Researcher: Which surface of the target does this binder cover? The target is a 2'-5' RNA ligase family protein from Lachnospiraceae, possibly one domain of it, and the binder is a 65-residue minibinder.

Target sequence: MYLVSVYFDDKSNKIISDYINKIAQKTGNTFMTDNHVPPHLTIMSVEAREEDKLTEVMGKVERYLTKGQIQLVSVGVLLPYVLYVTPVLNLYLEDMIEQVHDMVKNIPEVRMSRYYQPMQCLPHITLGKKLSKEQMQEAFAVMQEQFVPMEVTVSEIGLAKTNPHQDLIRVELND

Starting binder: MILLKQLINTSRIIKGTKRTPKAIIVYINEKGKQSILFIYEFTYKDGSKTIKVNKIEIDPDEEIH

The two are predicted to dock like this:
């Protein structure tokens, strides 16, 4: 399993990491903090037979993609275990997803996760994962108290392998 | 469904289509499962528009990144 994710500028990362850290402190669930998972928005989850072809495509992607802004507007859940903050799927983010999908779709034997097929991607920034029922209630209380709608800047894109997690490519997007 | 989707996409690409996300709706379906509707608008070269709706049901045992 391979993930294509976008990452944020330092100012945006600090705010989102503060939410993640406050949730971990309140709930005692340290999954996000123990694994040192940076704030991210995954735009593609894909199985591929030929990692080299995927790496080659992703090594060129930043030439065609730019930094941009997205708005974080609400707190949501993927029941029962995941709490996230919702970015607006604006035209910038939709274009990013489209271009990455178009670059990858022609690689032989590539299979996208059903959650990341074209026009089936729920954009989300995970703040807590593997939360129990009680921990979800506590995490939501943190966000009810702390969350304010905000703009964040997408600054980087990356390719990672899962199980185990391994960053393969991380690059800064064009201005 | 795949063949129809391929035929529609090919024709609309030739005609200069644009897709615009209009709505994402997260809800609990009749089976008690979390589900998501994705509502997109396609705009064609001649200015005409259609709506496409996709739906997924969340499996809580699948990892979503």
């Amino acid at each position: 399993m391979y993930l294509v994710s976008v990452y944020f500028d330092d100012k945006s990362n600090k705010i989102i990491s503060d939410y993640i850290n406050k949730i971990a402190q309140k709930t005692g669930n340290t999954f996000m903090t123990d694994n040192h998972v940076p704030p991210h928005l995954t735009i593609m989850s894909v199985e591929a037979r030929e990692e080299d072809k995927l790496t080659e495509v992703m090594g060129k992607v930043e030439r065609y993609l730019t930094k941009g802004q997205i708005q974080l507007v609400s707190v949501g859940v993927l029941l029962p275990y995941v709490l996230y903050v919702t970015p607006v799927l604006n035209l910038y983010l939709e274009d990013m997803i489209e271009q990455v999908h178009d670059m990858v779709k022609n690689i032989p034997e590539v299979r996208m996760s059903r959650y990341y097929q074209p026009m089936q991607c729920l954009p989300h920034i995970t703040l807590g994962k593997k939360l129990s029922k009680e921990q979800m209630q506590e995490a939501f209380a943190v966000m009810q108290e702390q969350f304010v709608p905000m703009e964040v800047t997408v600054s980087e894109i990356g390719l990672a392998k899962t199980n185990p997690h391994q960053d393969l490519i991380r690059v800064e997007l064009n201005d | 469904m795949i063949l129809l989707k391929q035929l529609i996409n090919t024709s609309r690409i030739i005609k200069g289509t644009k897709r615009t996300p209009k709505a994402i709706i997260v809800y609990i379906n009749e089976k008690g499962k979390q589900s998501i509707l994705f509502i997109y608008e396609f705009t064609y070269k001649d200015g005409s528009k259609t709506i496409k709706v996709n739906k997924i049901e969340i499996d809580p045992d699948e990892e979503i990144h």

Modeller: It covers a mixed surface. On the target, Leu78, Leu79, Leu89, Met119 and Leu122 offer greasy contact, Glu94, Asp95 and Glu98 form an acidic patch on a helix, and Arg114 and Lys129 add positive charge. Exposed backbone at Val77, Leu79 and Met119 can also take hydrogen bonds. The starting binder meets this with its strands and its C-terminal tail: Phe38 lies against Met119 to Leu122, Gln34 bonds to the backbone of Val77 and Leu79, Arg19 pairs with Glu94 and Glu98, and Glu62 and Glu63 pair with Arg114 and Lys129. Everything here is computed: the structures are models, and whether a substitution helps, hurts or leaves binding alone is also a calculation, not a measurement.

Researcher: The starting design is the first baseline, then. Take P21I, in the binder's third strand. In which direction does it shift affinity?

Modeller: Upward; affinity is predicted to rise, so P21I becomes the baseline. Pro21 sits against the target's Leu89 and Glu94, while Ile21 rests on Met119. Elsewhere, the binder's Leu3 reaches Leu79, Leu4 reaches Tyr84, and the Gln6 side chain bonds to the backbone of Pro87. The price is Arg19's salt bridges with Glu94 and Glu98. A plausible reason for the gain is that isoleucine gives Met119 a well-matched hydrophobic partner.

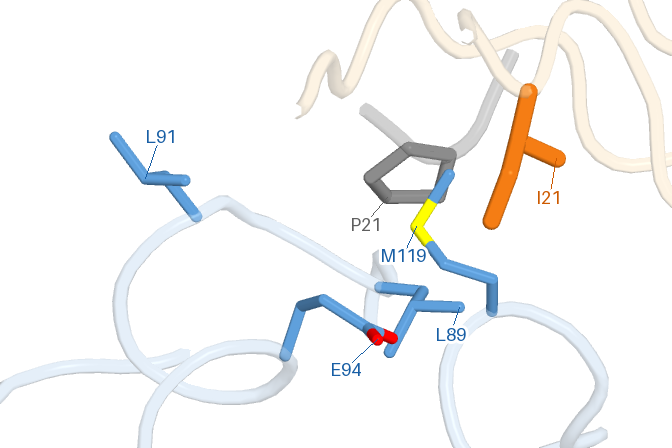
P21I in close-up, with the old side chain gray, the new one orange, and the target's Leu89, Leu91, Glu94 and Met119 blue. In every panel, a dashed line is a polar contact in that particular model; the text counts only contacts that most of the models share.

Researcher: Next is a double substitution, Q6K/I21K, on strands one and three. Is it expected to keep, gain or lose binding?

Modeller: To lose it, by a plain margin in the prediction, so the baseline stays. Gln6 bonds through its side chain to the backbone of Pro87 and Leu89 and lies against Val88; Lys6 holds nothing steadily. Ile21 covers Met119, and Lys21 also has no lasting partner. Phe38 and Asn54 pick up contacts around Met119 and Gln120, but these don't make up the difference. Lysine's charge probably suits the greasy spot beside Met119 poorly, though the pair can't show which change costs more.

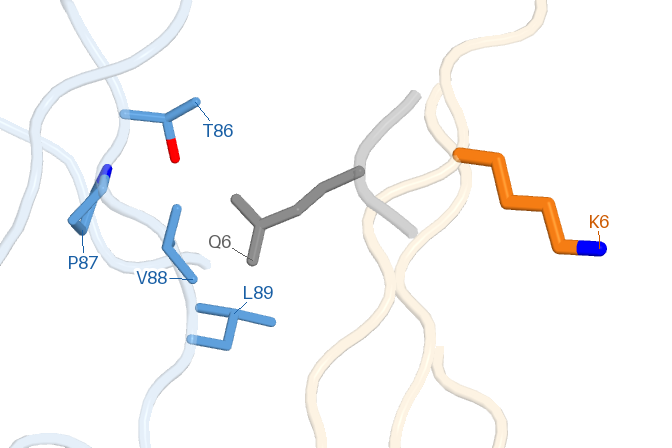
Q6K in close-up, with the target's Thr86, Pro87, Val88 and Leu89.

Researcher: Now the C-terminal tail, with D59N/I64M. I need a design at least as good as the baseline. Does this one clear the bar?

Modeller: Yes, and it is predicted to surpass it, so both substitutions are carried forward. The direct contacts hardly explain why. Residue 59 keeps its backbone hydrogen bond to Tyr115 as either Asp or Asn, and residue 64 touches Leu78 and Tyr115 as either Ile or Met. The differences lie further off: Arg12 reaches Asp95, Arg19 pairs with Glu98 and Ile21 touches Leu89, while Thr10 loses its hold on Leu89 and Glu94. Neither substitution can be credited alone.

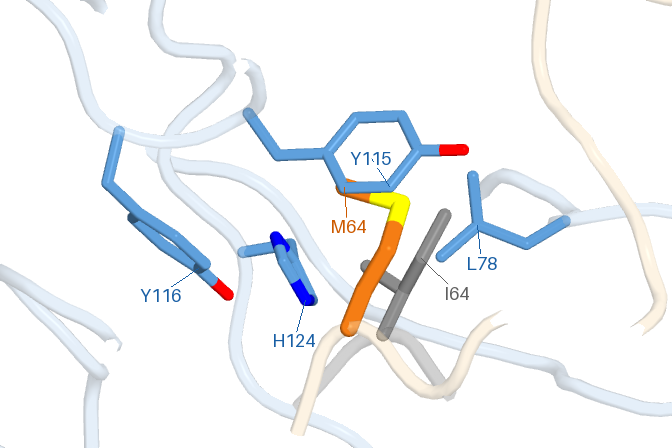
I64M in close-up, with the target's Leu78, Tyr115, Tyr116 and His124.

Researcher: Does I8L/Q34V show enhanced affinity over that baseline? Residue 8 is in a loop and residue 34 in the fourth strand.

Modeller: No, it is sharply diminished in the prediction, and the baseline stays. Ile8 only grazes Leu89. Gln34 does more, its side chain bonding to the backbone of Val77 and Leu79. With both changed, the model no longer places the binder with any confidence, so there are no new contacts to read. Valine cannot form side-chain hydrogen bonds, which is a likely part of the loss, but the two changes are not separated.

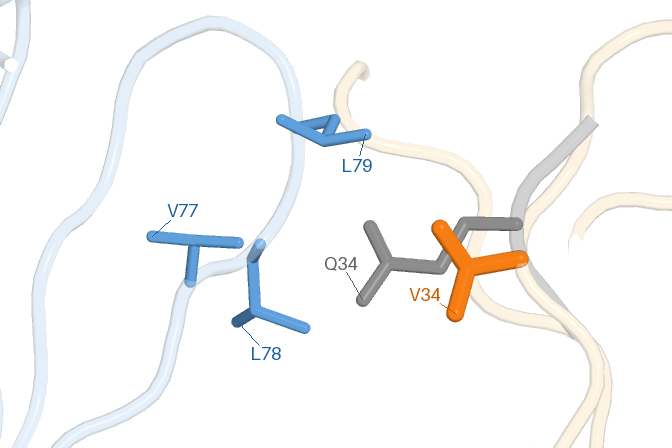
Q34V laid onto the earlier design's pose, with the target's Val77, Leu78 and Leu79.

Researcher: F38Y is a single substitution, adding one hydroxyl to a strand-four aromatic. Which way does affinity move?

Modeller: Downward, by a plain margin in the prediction, and the baseline keeps Phe38. Phe38 lies across Met119, Gln120, Cys121 and Leu122. Tyr38 still touches Gln120 and Cys121 and gains a side-chain hydrogen bond to the backbone of Leu122, but it gives up Met119. Ile21 also lets go of Leu89 and Glu94. The added polarity probably sits badly where the target offers mostly greasy contact, and the new hydrogen bond doesn't repay it.

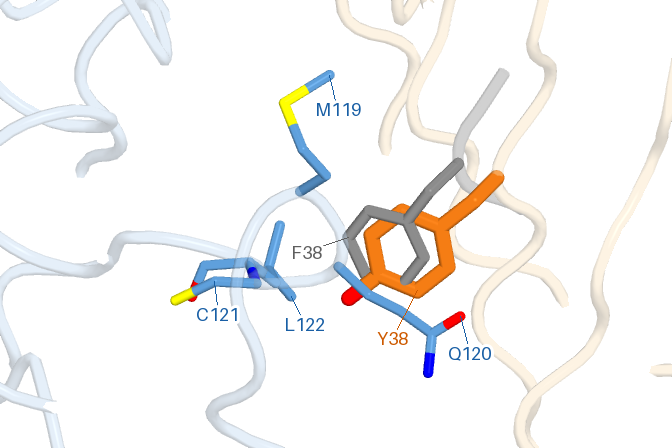
F38Y in close-up, with the target's Met119, Gln120, Cys121 and Leu122.

Researcher: Would I24Q/Q34D keep, gain or lose binding?

Modeller: It is likely to lose a great deal, by the prediction, so neither change is kept. Ile24 covers Leu89 and Leu122, and Gln24 finds no steady partner. Gln34's bonds to the backbone of Val77 and Leu79 shrink to a faint touch on Leu79 from Asp34. The whole binder shifts, and Gln6 loses its contacts with Pro87, Val88 and Leu89. One reading is that a polar residue at 24 leaves greasy target surface poorly covered; how much of the damage belongs to 34 is unresolved.

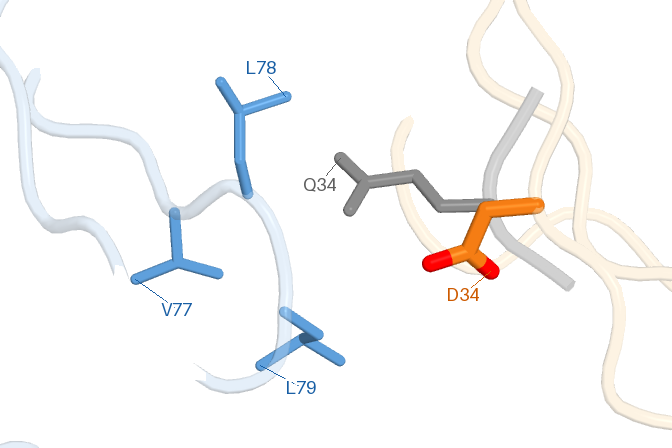
Q34D in close-up, with the target's Val77, Leu78 and Leu79.

Researcher: Back to position 38, with F38G. Does it match the baseline, at least?

Modeller: No, it falls far short in the prediction, and Phe38 stays. This is a single substitution, so the loss belongs to it. Phe38 spans Met119 to Leu122; with glycine there, the model can't settle on a placement for the binder. Glycine has no side chain to cover that stretch, which is probably the heart of it.

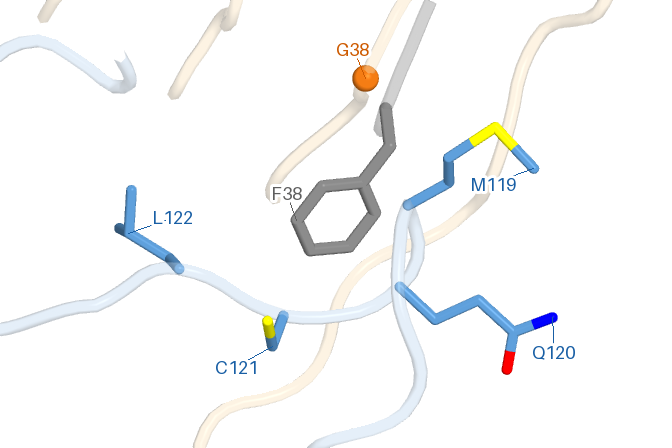
F38G in close-up, with the target's Met119, Gln120, Cys121 and Leu122.

Researcher: And I21Y/I56P, on strands three and five: is affinity enhanced?

Modeller: No, it is predicted to be much diminished, and the baseline is unchanged. Tyr21 keeps Ile21's contact with Leu89 but loses Glu94. Pro56 keeps Gln120 but loses Tyr115. The binder shifts as well: Ile24 leaves Leu89 and Tyr40 drops its hydrogen bond to Glu94, while Thr10 gains one there. Tyrosine's extra bulk and proline's poor fit within a strand are both plausible causes, and this design can't divide the blame.

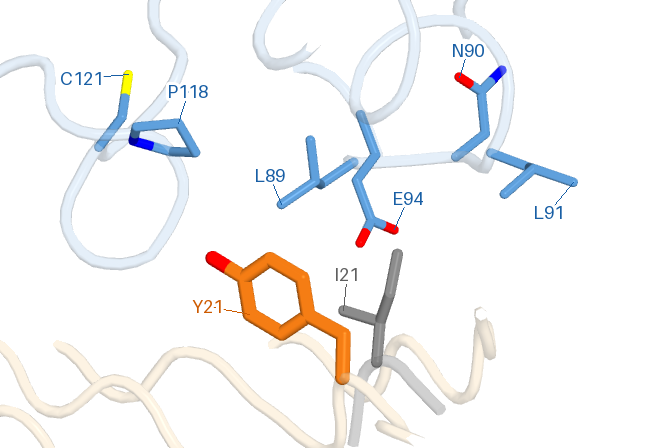
I21Y in close-up, with the target's Leu89, Asn90, Leu91, Glu94, Pro118 and Cys121.

Researcher: N54S/M64I shortens a strand-five side chain and returns residue 64 to isoleucine. Which direction?

Modeller: Downward, and steeply, in the prediction; the baseline keeps Asn54 and Met64. Asn54's side chain bonds to the backbone of Met119, and Met64 touches Leu78 and Tyr115. The model finds no dependable placement for the variant, so its contacts can't be compared. Isoleucine at 64 was present in an earlier baseline that was modelled well, so suspicion leans towards the shorter serine at 54. That remains an inference, since the two were changed together.

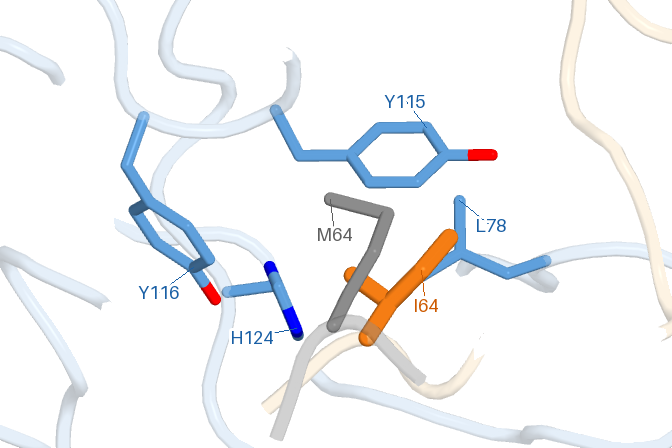
M64I in close-up, with the target's Leu78, Tyr115, Tyr116 and His124.

Researcher: Y40S/N54V touches position 54 again, with a neighbouring strand. Is binding kept, gained or lost?

Modeller: Lost, and heavily, according to the prediction, so the baseline stands. Tyr40 bonds to Glu94 and lies against Glu94 and Met119; Ser40 reaches nothing steadily. Val54 touches Gln120 but no longer bonds to the backbone of Met119. Arg19's salt bridge with Glu98 and one of Gln34's backbone bonds go too. Serine is probably too small to do tyrosine's work, and valine's side chain can't hydrogen bond, but the shares are unknown.

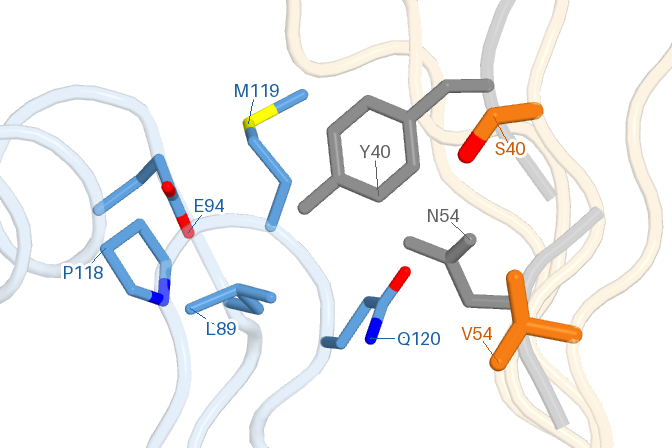
Y40S and N54V in close-up, with the target's Leu89, Glu94, Pro118, Met119 and Gln120.

Researcher: What about I8V/N59D, which puts the original aspartate back at 59? Does it clear the bar?

Modeller: It matches the baseline, in the prediction, without surpassing it, so Ile8 and Asn59 remain. Val8 brushes Val88 and Leu89 as lightly as Ile8 brushes Leu89. Asp59 keeps the backbone hydrogen bond to Tyr115. Some contacts from Arg12 and Ile21 disappear with no clear effect on the outcome. Valine and isoleucine are both greasy and similar in size, which fits the small effect.

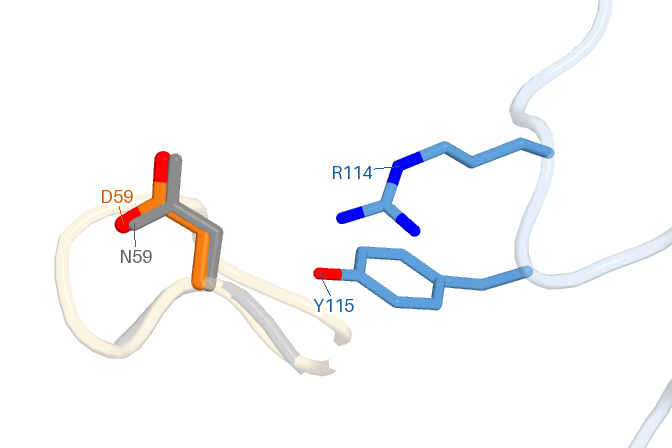
N59D in close-up, with the target's Arg114 and Tyr115.

Researcher: H65T changes the very last residue. Is affinity enhanced?

Modeller: No, it is predicted to be comparable, and His65 stays in the baseline. His65 touches Leu3 and uses its backbone to bond to His40 and Thr42. Thr65 keeps both backbone bonds, adds one to Tyr116, and leans on Lys129 instead of Leu3, while Glu63 loses its packing against Lys129. The likely reading is that the backbone does much of the work here, so the side chain matters less.

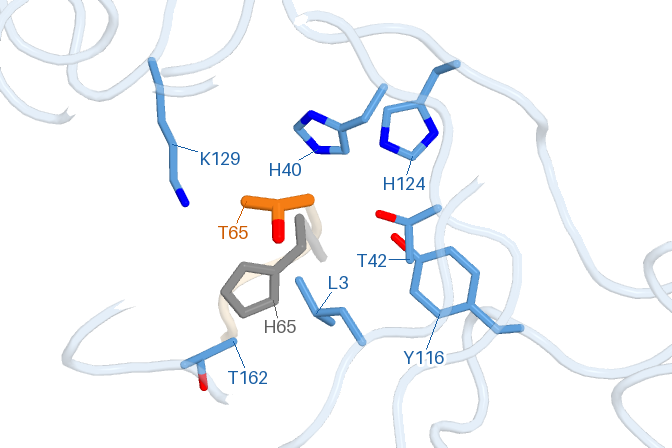
H65T in close-up, with the target's Leu3, His40, Thr42, Tyr116, His124, Lys129 and Thr162.

Researcher: L4F enlarges a greasy residue in strand one. Which way does it push affinity?

Modeller: Neither way; affinity is predicted to be about unchanged, and Leu4 is kept. Leu4 sits on Tyr84, whereas Phe4 sits on Thr86, and His65 picks up a contact with Thr42. One hydrophobic side chain replaces another and one contact is traded for another, which probably explains the even result.

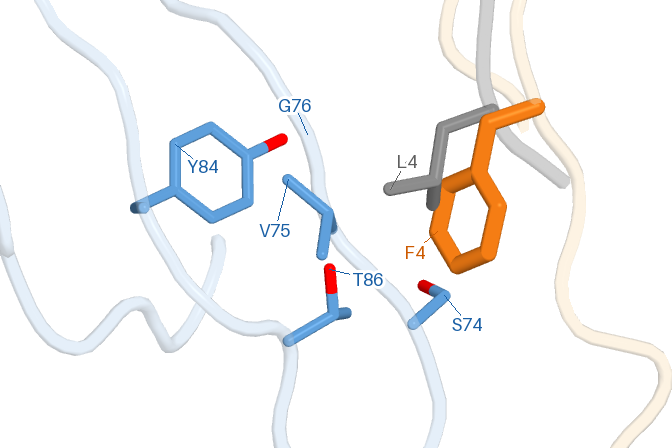
L4F in close-up, with the target's Ser74, Val75, Gly76, Tyr84 and Thr86.

Researcher: Position 38 once more, with F38P. Keep, gain or lose?

Modeller: Lose, by a plain margin in the prediction, so Phe38 remains. Pro38 leaves the whole stretch from Met119 to Leu122 and touches Leu89 instead. The binder shifts, and Gln6 loses its contacts with Pro87, Val88 and Leu89. New contacts appear from Leu4 to Val88, Arg12 to Tyr92 and Ile14 to Asp95, but they don't restore the balance. Proline is smaller than phenylalanine and has no aromatic ring, so it is probably a weak substitute.

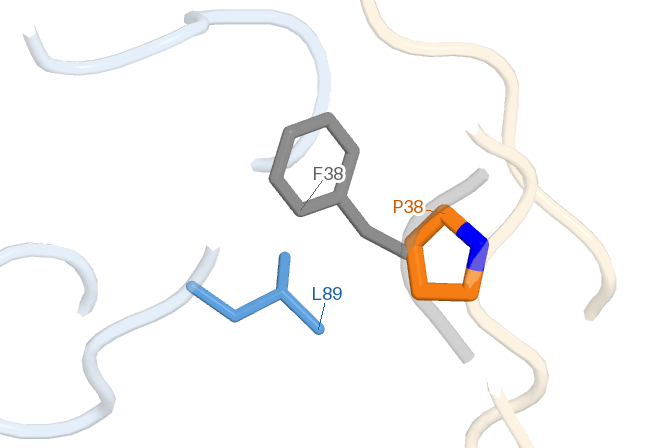
F38P, with the old binder laid onto the new pose, and the target's Leu89.

Researcher: L4N/T10V makes one greasy residue polar and one polar residue greasy. Is it at least as good as the baseline?

Modeller: Yes, and it is predicted to surpass it; both substitutions enter the baseline. Leu4 touches Tyr84, while Asn4 hydrogen-bonds to Ser74, Tyr84 and Thr86. Thr10 touches Leu91, while Val10 lies against Leu89, Asn90 and Glu94. Ile8 now meets Leu89 and Arg12 meets Glu98, although Tyr40 gives up Glu94. Asparagine probably suits the polar groups around position 4, but valine arrives with it, so the credit is shared.

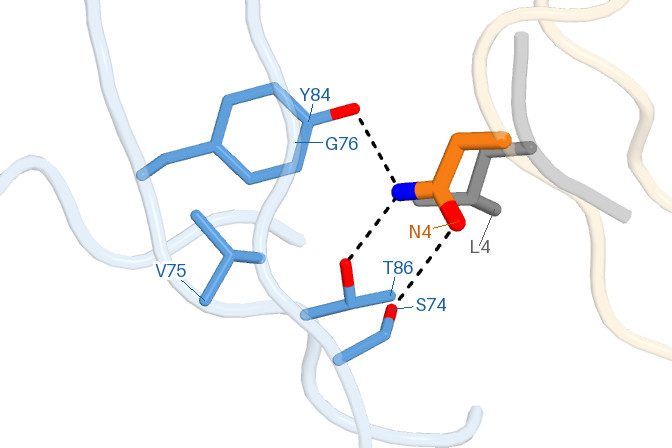
L4N in close-up, with the target's Ser74, Val75, Gly76, Tyr84 and Thr86.

Researcher: From that baseline, does I8P/Q34G show enhanced affinity?

Modeller: No, it is greatly diminished in the prediction, and neither change is kept. Pro8 only skims Leu89, which Ile8 covers properly. Gln34 bonds to the backbone of Val77 and Leu79 and lies on Leu78; Gly34 holds nothing steadily. Ile2 and Ile28 move onto Val77, Leu78 and Leu79, yet Asn4 loses its bonds to Ser74 and Thr86. Glycine has no side chain to replace glutamine's bonds, a probable part of the loss, with proline's share unknown.

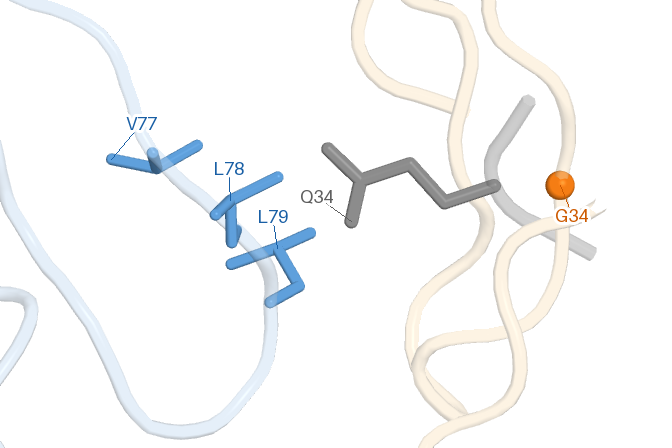
Q34G in close-up, with the target's Val77, Leu78 and Leu79.

Researcher: Which design is the overall best, and how does it compare with the start?

Modeller: It is the baseline carrying P21I, D59N, I64M, L4N and T10V. It is predicted to bind far better than the starting design, and its modelled interface is confident.

Final binder: MILNKQLINVSRIIKGTKRTIKAIIVYINEKGKQSILFIYEFTYKDGSKTIKVNKIEINPDEEMH

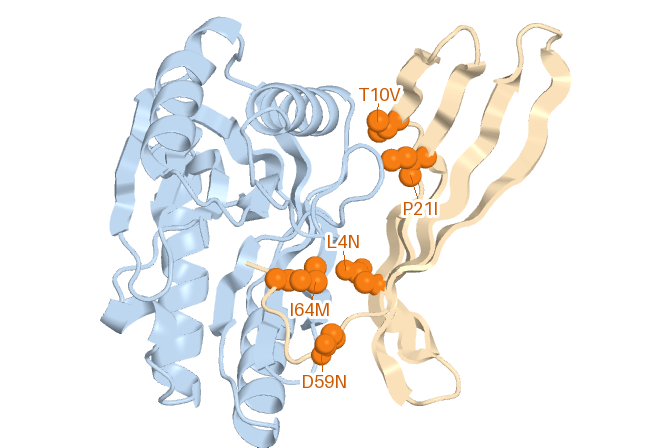
The whole final complex, with the target pale blue, the binder pale orange, and the side chains that differ from the start as orange spheres.

Researcher: What, then, does this target want from a binder?

Modeller: The predictions favor a greasy, aromatic centre. Position 38 is the clearest case: tyrosine, proline and glycine each do worse alone, so keep phenylalanine over Gln120 and Cys121. At 21, isoleucine beats proline on its own, and lysine and tyrosine appear only in losing pairs. Position 24 also seems to want a greasy residue facing Leu89, though glutamine there was tried only with a second change.

Around that centre, the target's exposed backbone wants side chains that can hydrogen-bond. Glutamine at 34 serves Val77 and Leu79, and every design that replaces it, with valine, aspartate or glycine, falls far behind, always with a partner substitution. Asparagine at 54 and tyrosine at 40 look valuable on similarly shared evidence. Gln6 holds Pro87 and Leu89, and asparagine at 4 offers bonds to Ser74, Tyr84 and Thr86.

At the edges, charge should oppose charge: Arg12 faces Asp95 and Glu98, Glu62 faces Arg114, and Glu63 faces Lys129, although none of these was tested by substitution. Positions 59 and 65 seem forgiving, since their backbones make the recurring bonds. What to avoid is polarity or lost bulk at 38, lysine near Met119, and anything at 34 that gives up glutamine's hydrogen bonds.